Mutating a minibinder against a DUF2291 domain-containing protein

The target was a DUF2291 domain-containing protein, of which this sequence may cover just one domain.

Target: MSMRIALAAAVMLTLSGCRIVSQQKLAELQAPVNPHLAQAGEIYRQQIAPQVVNSALPLAELMKRIEQAKDFDGACQQLGYRAQPEFPCHFTTVVSGEIVAINSRSRSGRVTIKPDGAPLGAVEVQIGPVYRGTVLRDGYRGLNYGDFNDQTLFGEFGKAINQASIEGLGGFKPTVGEKITVYGVFSSWQMPAEPLLLTPVRIQPQGGL

The starting binder had 68 residues and three helices.

Starting design: SAAELQARRDQALERLMERLKRENRARGGSPAAEEKLLDRARRYYDFQVAAGKGNPDSALNFLGFLQQ

Predicted starting complex, target first:
């Protein structure tokens, strides 16, 4: 009776300790070689998307401030982000407008909106199921290439972030004439001009009751 | 192979540079501004190639980045 209880307690402690160590050790060995990649969906939801939403400037205001900057480098330093000077600059914005066109002939689906109040005639918004580029990863202030030190891992992280955004759109089904508000990121190699290609973290109805 | 990956990198750089030319010209940008822009893109390409030399698995990630 007491020896079976003691053996069961020792076995449970051994199995618990061994299992805890083995699971942690196995996870470390089987982690896809980087903890950020393993947590990409959580990082997107808890860090990347909130950073975009919280730092977004209205598009009209953003474009006005960019035009007032001395040059592209000054605009990027004041209003955007890039991990190194050679990189394209990433800008976060919020824009509202009416959907005037939908392009879903390829897997890189987009809508075109006519923005409210901005000096732009059109903004293109990626809606999936595949995004061109990795601007959500590259516009994020918190992780960069140095946190991965492997271009394959860094690329896989960018793809995982894109997928997390696409899933987060909740199966958004655009209709021409619909008014929407979009929070997202666009990149530019030079002073931004039309057409802007916005990669979203949030698409919502604009008071379109 | 290394040669195939280099060819894909060069092709991706060409596509980026052609896109930048079209965008600069569409907004009335000067030939001097275009030359500086393409030089910056090439320096970025050279940086990414150099950064990847110590890691044989890095090339595909680099190509995805250039296709933005």
């Amino acid at each position: 009776m007491s020896m079976r209880i003691a053996l069961a307690a020792a076995v449970m402690l051994t199995l618990s300790g061994c299992r805890i160590v083995s699971q942690q050790k196995l996870a470390e060995l089987q982690a896809p070689v980087n903890p950020h990649l393993a947590q990409a969906g959580e990082i997107y939801r808890q860090q990347i998307a909130p950073q975009v939403v919280n730092s977004a400037l209205p598009l009209a205001e953003l474009m006005k401030r960019i035009e007032q900057a001395k040059d592209f480098d000054g605009a990027c330093q004041q209003l955007g982000y890039r991990a190194q000077p050679e990189f394209p600059c990433h800008f976060t914005t919020v824009v509202s407008g009416e959907i005037v066109a939908i392009n879903s002939r390829s897997r890189s689906g987009r809508v075109t909106i006519k923005p409210d109040g901005a000096p732009l005639g059109a903004v293109e918004v990626q809606i999936g199921p595949v995004y061109r580029g990795t601007v959500l990863r590259d516009g994020y202030r918190g992780l960069n290439y140095g946190d991965f030190n492997d271009q394959t891992l860094f690329g896989e992280f960018g793809k995982a972030i894109n997928q997390a955004s696409i899933e987060g759109l909740g199966g958004f089904k655009p209709t021409v004439g619909e008014k929407i508000t979009v929070y997202g990121v666009f990149s530019s190699w030079q002073m931004p001009a039309e057409p802007l290609l916005l990669t979203p973290v949030r698409i919502q109805p604009q008071g379109g009751l | 192979s290394a040669a195939e990956l280099q060819a894909r990198r060069d092709q991706a750089l060409e596509r980026l540079m052609e896109r930048l030319k079209r965008e600069n010209r569409a907004r009335g940008g000067s030939p001097a501004a275009e030359e500086k822009l393409l030089d910056r893109a090439r320096r970025y390409y050279d940086f990414q190639v150099a950064a990847g030399k110590g890691n044989p698995d890095s090339a595909l990630n680099f190509l995805g980045f250039l296709q933005q």

The site on the target consisted mostly of loops, including P85 to P88, Y131 to T134 and W189 to M191, along with helical residues such as D73, Q151, G155 and K159. The binder's first two helices gathered around target W189, while the third lay near target Q151 and G155. All structures and outcomes here came from a predictive model, with no experiment behind them. Each variant was built from the working design, the best up to that point, and compared with it.

1. E23->Q was expected to give a stronger binder and became the working design. In helix 1, the glutamate had only grazed target Q190, whereas the glutamine hydrogen-bonded to it. An amide can donate as well as accept hydrogen bonds, and losing the charge may also have helped near target E194. The binder repositioned too, bringing its F62 against target T134 and G155, so the benefit need not have been local.

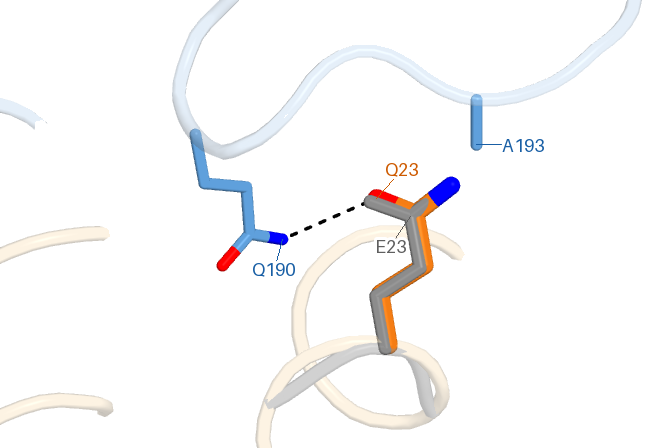
E23->Q beside target Q190 and A193, with the old binder laid onto the new pose (old side chain gray, new one orange, target residues blue). The close-ups each come from a single predicted structure, whose polar contacts are dashed; only those that persist from model to model count as bonds in the text.

2. F65->M with Q67->H was disfavored by the calculation and was dropped. In helix 3, F65 had rested on target W189 and the binder's Q67 had hydrogen-bonded to target R132. The model could not place the variant reliably, so losing either the aromatic ring or the amide might have been responsible.

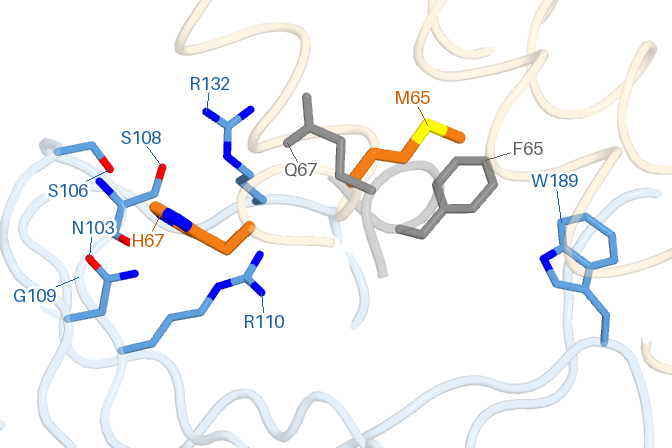
Q67->H and F65->M near target R110, R132 and W189, with the variant laid onto the earlier pose.

3. L37->F with Y44->I was much less likely to bind, by the model, and was discarded. Both helix 2 residues had touched target W189, and Y44 had also spanned target E86, F87 and P88. No dependable pose emerged. A short, branched isoleucine probably could not cover that surface, though phenylalanine may also have crowded position 37.

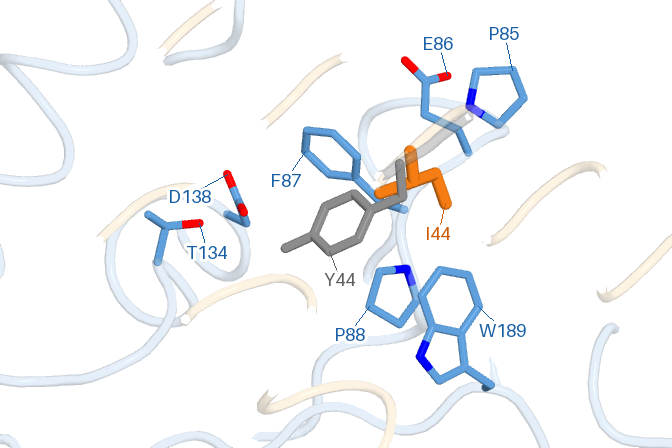
Y44->I among target E86, F87, P88 and W189, with the variant superposed on the earlier pose.

4. M17->E and S58->Q together made a better predicted binder, and both were kept. Position 17 had no consistent contact with the target in either form. In helix 3, S58 had scarcely reached target K159, but the longer glutamine lay against it and hydrogen-bonded to the backbone of target G155. That added reach was the more obvious explanation, although the mutations were not separated.

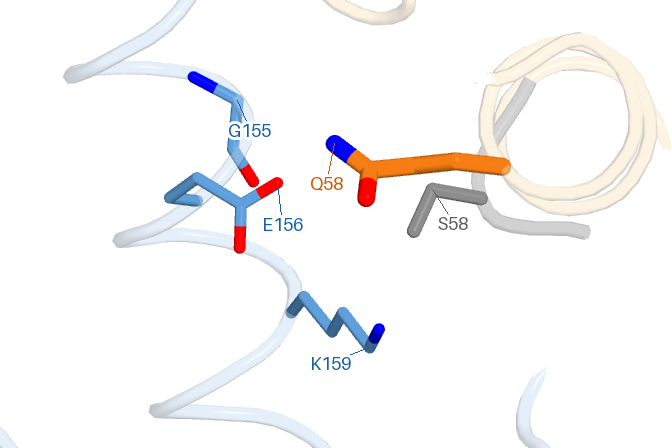
S58->Q beside target G155, E156 and K159.

5. The combination of Q23->E, N24->H and F47->M was predicted to destabilize the complex and was set aside. Position 23 lost its hydrogen bond to target Q190, and H24 formed one instead. In helix 2, F47 had sat among target F87, Y145 and F154, whereas the methionine lay against target E86. The binder also moved, and its R40 lost a salt bridge to target D73. No single mutation could be blamed.

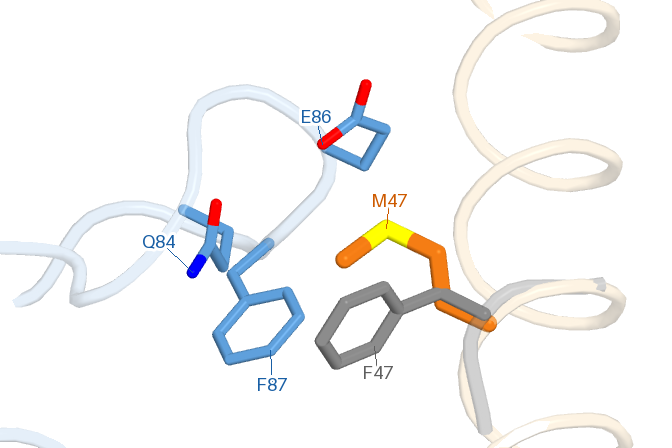
F47->M near target Q84, E86 and F87, with the old binder laid onto the new pose.

6. L37->F, Q58->L and F62->R gave a far poorer predicted binder, which was rejected. L37 had touched target W189 and Q190, Q58 had bonded to the backbone of target G155, and F62 had covered target T134 and G155. The variant's placement was uncertain, and each change was suspect: extra bulk at 37, no hydrogen-bonding group at 58, and a positive charge at 62 near target K159.

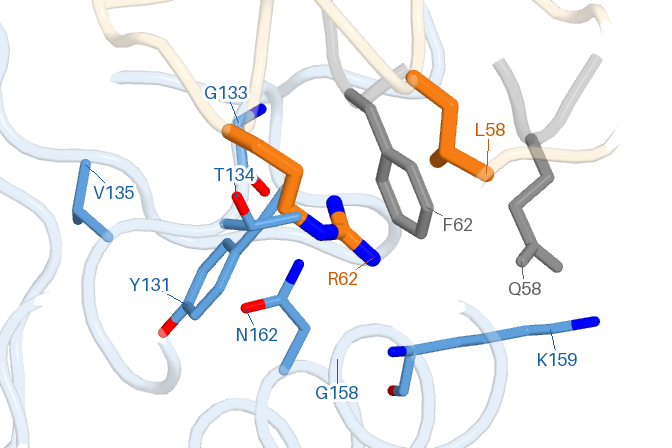
F62->R and Q58->L near target T134, G158 and K159, with the variant superposed on the earlier pose.

7. With R9->L, L13->F and P56->E, the design was expected to be a much stronger binder, and all three were carried forward. None of these positions touched the target consistently, before or after. Elsewhere, binder D57 gained a salt bridge to target K159 and binder N61 a hydrogen bond to the backbone of target Y131, while binder F62 left target T134 and G155. The effect was presumably indirect, perhaps through better packing of helix 1 or a change at the start of helix 3.

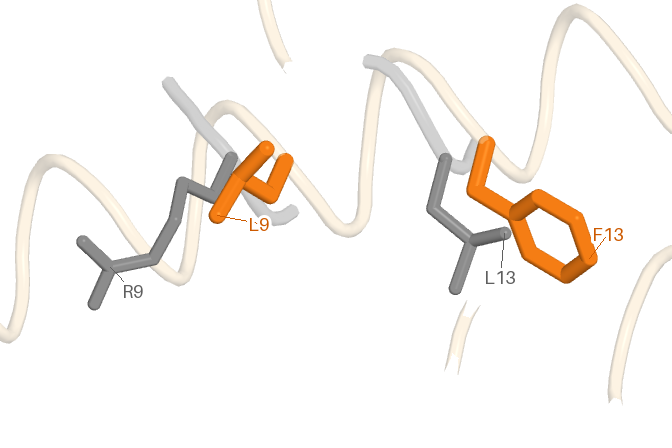
R9->L and L13->F, with no target residue close enough to be drawn.

8. N61->D was strongly disfavored by the calculation and was not kept. From helix 3, the asparagine had hydrogen-bonded to the backbone of target Y131 and G133. The aspartate only brushed target G133, G155 and K159. It is nearly the same shape but lacks the amide NH2 that can donate to backbone carbonyls, which probably explained the loss.

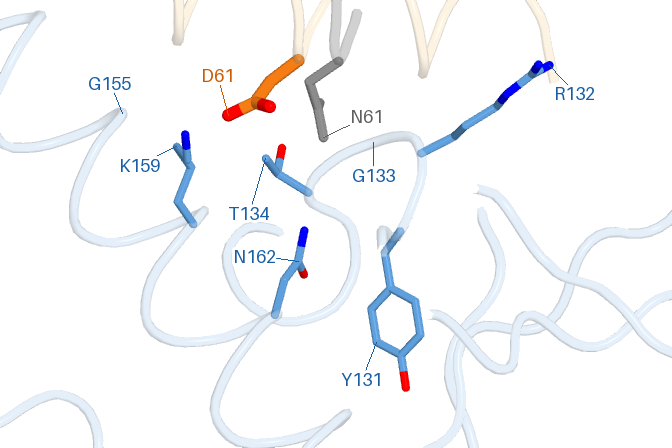
N61->D among target Y131, G133, G155 and K159.

9. R27->K with Y44->L was predicted to destabilize the complex severely, and the working design stood. R27 in helix 1 had leaned on target M191, and Y44 had bridged target W189 and the E86 to P88 loop. The model found no convincing arrangement for the variant. Leucine is hydrophobic but lacks tyrosine's broad, flat face, a plausible cause, though the shorter lysine may have contributed.

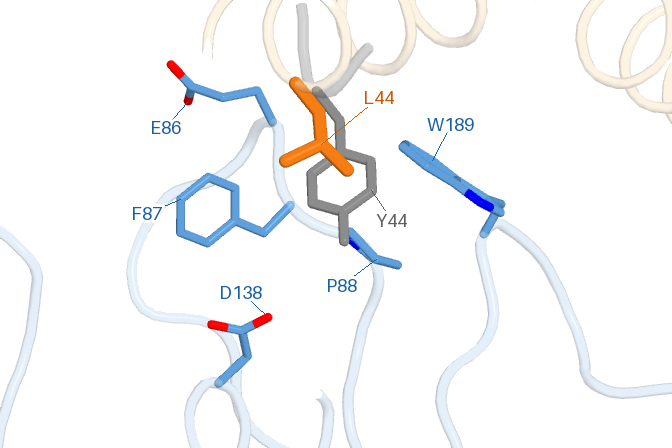
Y44->L near target E86, F87, P88 and W189.

10. N24->H with F47->M was more likely to bind, by the model, and became the working design. Position 24 remained at the fringe of target Q190, while position 47 exchanged target Q84, F87, Y145 and F154 for E86. Binder Q23 moved its hydrogen bond from target Q190 to the backbone of E194. These contacts did not readily explain the gain. The same pair had been disfavored alongside Q23->E in variant 5, which cast suspicion on that glutamate, although the background also differed.

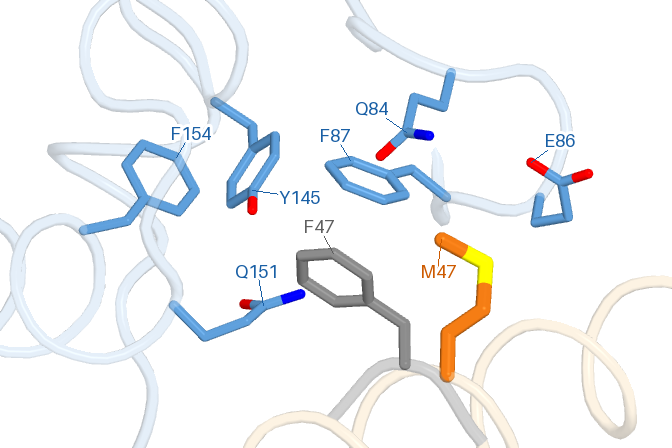
F47->M among target Q84, E86, F87, Y145 and F154.

11. Y44->W was expected to make a much weaker binder and was dropped. Tryptophan touched the same target residues as tyrosine: E86, F87, P88 and W189. However, binder L16 came away from target W189, and binder K36 lost its salt bridge to target D73. The larger ring may have disturbed the surrounding fit, suggesting that being aromatic was not sufficient here.

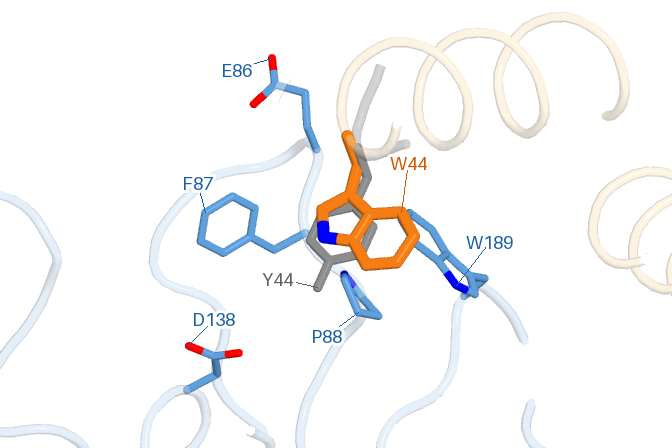
Y44->W against target E86, F87, P88 and W189.

12. Y44->N with M47->E left the design far less likely to bind, by the model, and neither was retained. No trustworthy complex was obtained. Asparagine could offer little of the ring's contact with target F87, P88 and W189, and glutamate put a negative charge where methionine had touched target E86. Either could have been costly.

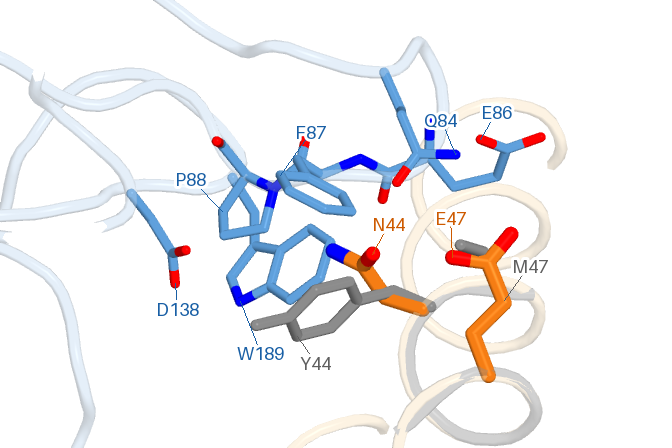
Y44->N and M47->E near target E86, F87 and W189, with the variant laid onto the earlier pose.

13. E17->M, Q23->E and Q58->S, all returns to starting residues, gave a much poorer predicted binder and were discarded. Position 17 stayed clear of the target, and position 58 remained marginal to target Q151 and G155. E23 hydrogen-bonded to target Q190 in place of the E194 backbone, so glutamate could evidently bond to Q190 too. Binder N61 lost both backbone hydrogen bonds and binder R40 left target W189, suggesting a wider loosening that could not be assigned to one reversion.

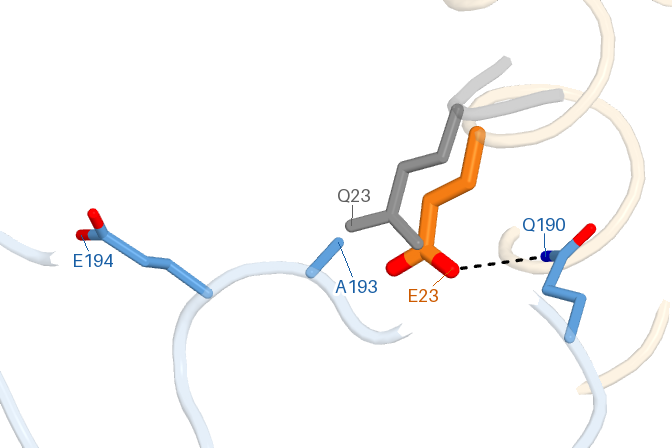
Q23->E beside target Q190, A193 and E194.

14. L16->F left predicted binding essentially unchanged, so leucine stayed. Both side chains rested on target W189 from helix 1, and a new salt bridge between binder R27 and target E67 brought no net benefit. This side of the tryptophan seemed to accept either hydrophobic residue.

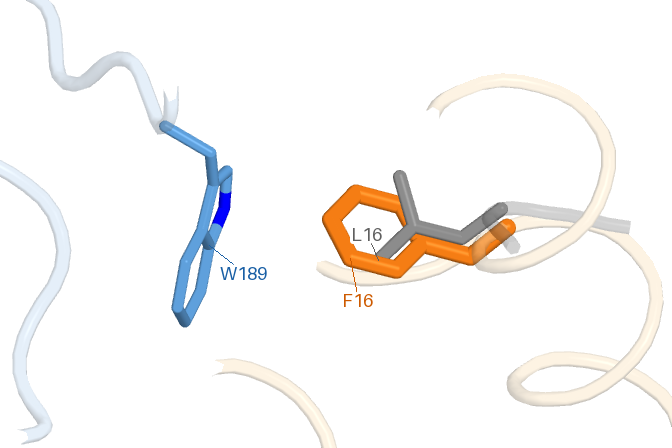
L16->F against target W189.

15. Q58->T was heavily disfavored by the calculation, and glutamine was retained. Q58 had only skimmed target Q151 and G155, and threonine just skimmed G155, so local contacts hardly accounted for so large an effect. Farther away, the salt bridge from binder K36 to target D73 disappeared. Threonine's branched side chain suits helices less well and may have altered how helix 3 sat.

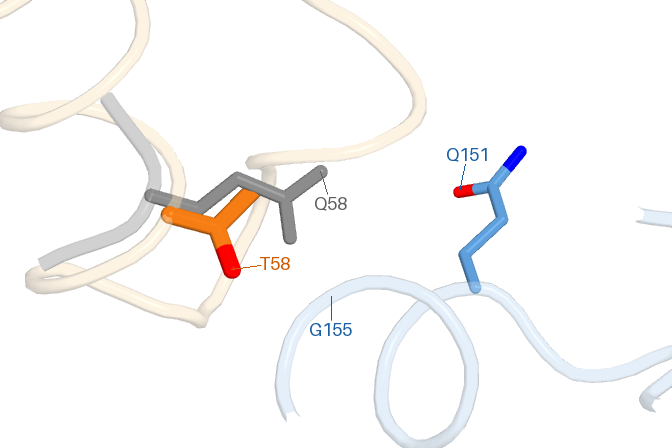
Q58->T near target Q151 and G155.

16. Y44->R with M47->Q was predicted to destabilize the complex greatly and was rejected. Arginine might in principle have paired with target E86, which both original residues touched, but the model settled on no reliable pose. As with the other replacements at 44, losing tyrosine's fit against target F87, P88 and W189 was a likely cause, though the glutamine was not tested alone.

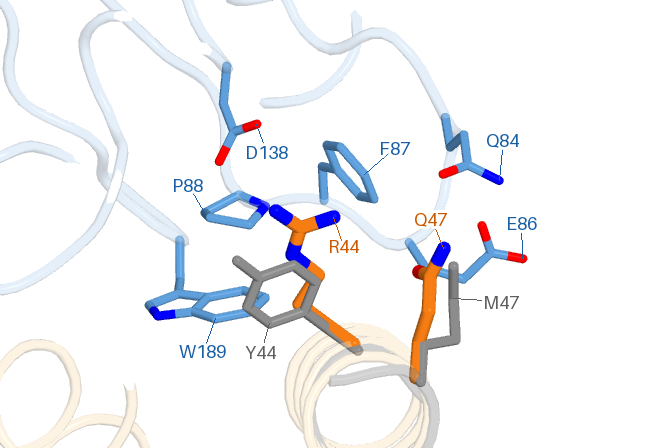
Y44->R and M47->Q near target E86, F87, P88 and W189, with the variant superposed on the earlier pose.

17. N61->D with G64->A was expected to give a weaker binder and was not adopted. D61 traded the backbone hydrogen bonds to target Y131 and G133 for a salt bridge to target K159, which binder D57 lost. Where glycine had hardly met target R132, A64 lay against it and made a backbone hydrogen bond. Alanine may have softened the penalty seen in variant 8, but the working design had changed in between.

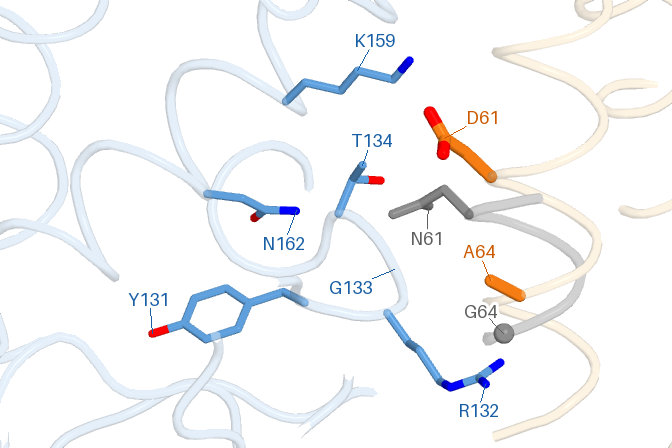
N61->D and G64->A near target Y131, R132, G133 and K159.

The best design overall was variant 10, a far better predicted binder than the start, with a confidently modelled interface. It carried R9->L, L13->F, M17->E, E23->Q, N24->H, F47->M, P56->E and S58->Q.

Final design: SAAELQARLDQAFERLEERLKRQHRARGGSPAAEEKLLDRARRYYDMQVAAGKGNEDQALNFLGFLQQ

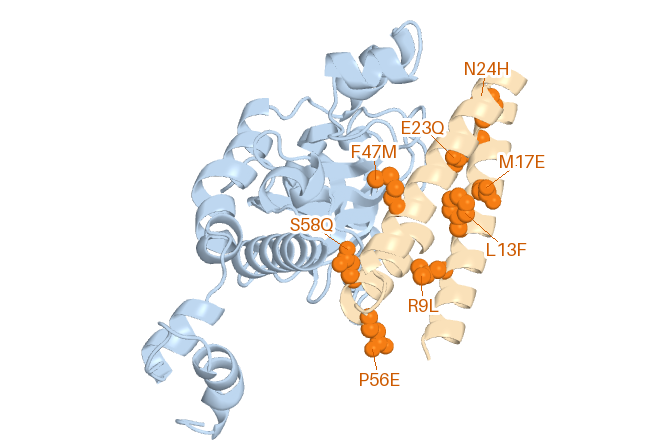
The final complex, with the target pale blue, the binder pale orange and side chains that differ from the start as orange spheres.

Against this target, the predictions favored a hydrophobic cradle for target W189, formed by binder L16, L20, L37, A41 and Y44. Tyrosine at 44 also covered target E86 to P88, and every variant replacing it fared much worse, although only tryptophan was tested alone. Position 16 accepted leucine or phenylalanine, while phenylalanine at 37 appeared only in strongly disfavored combinations. Methionine served at 47 when introduced with H24.

Around that core, the predictions favored neutral amides: asparagine at 61 for the backbone of target Y131 and G133, glutamine at 23 near target Q190 and E194, and glutamine at 58 near target G155. Charged residues complemented the target, with binder K36 and R40 pairing with target D73, binder R43 with target E86, and binder D57 with target K159, though none was probed by mutation. The clearest things to avoid were replacing Y44, putting acids at 23 or 61, and putting threonine at 58. Positions away from the interface also deserved attention, since the largest predicted gain came from mutations with no consistent target contact of their own.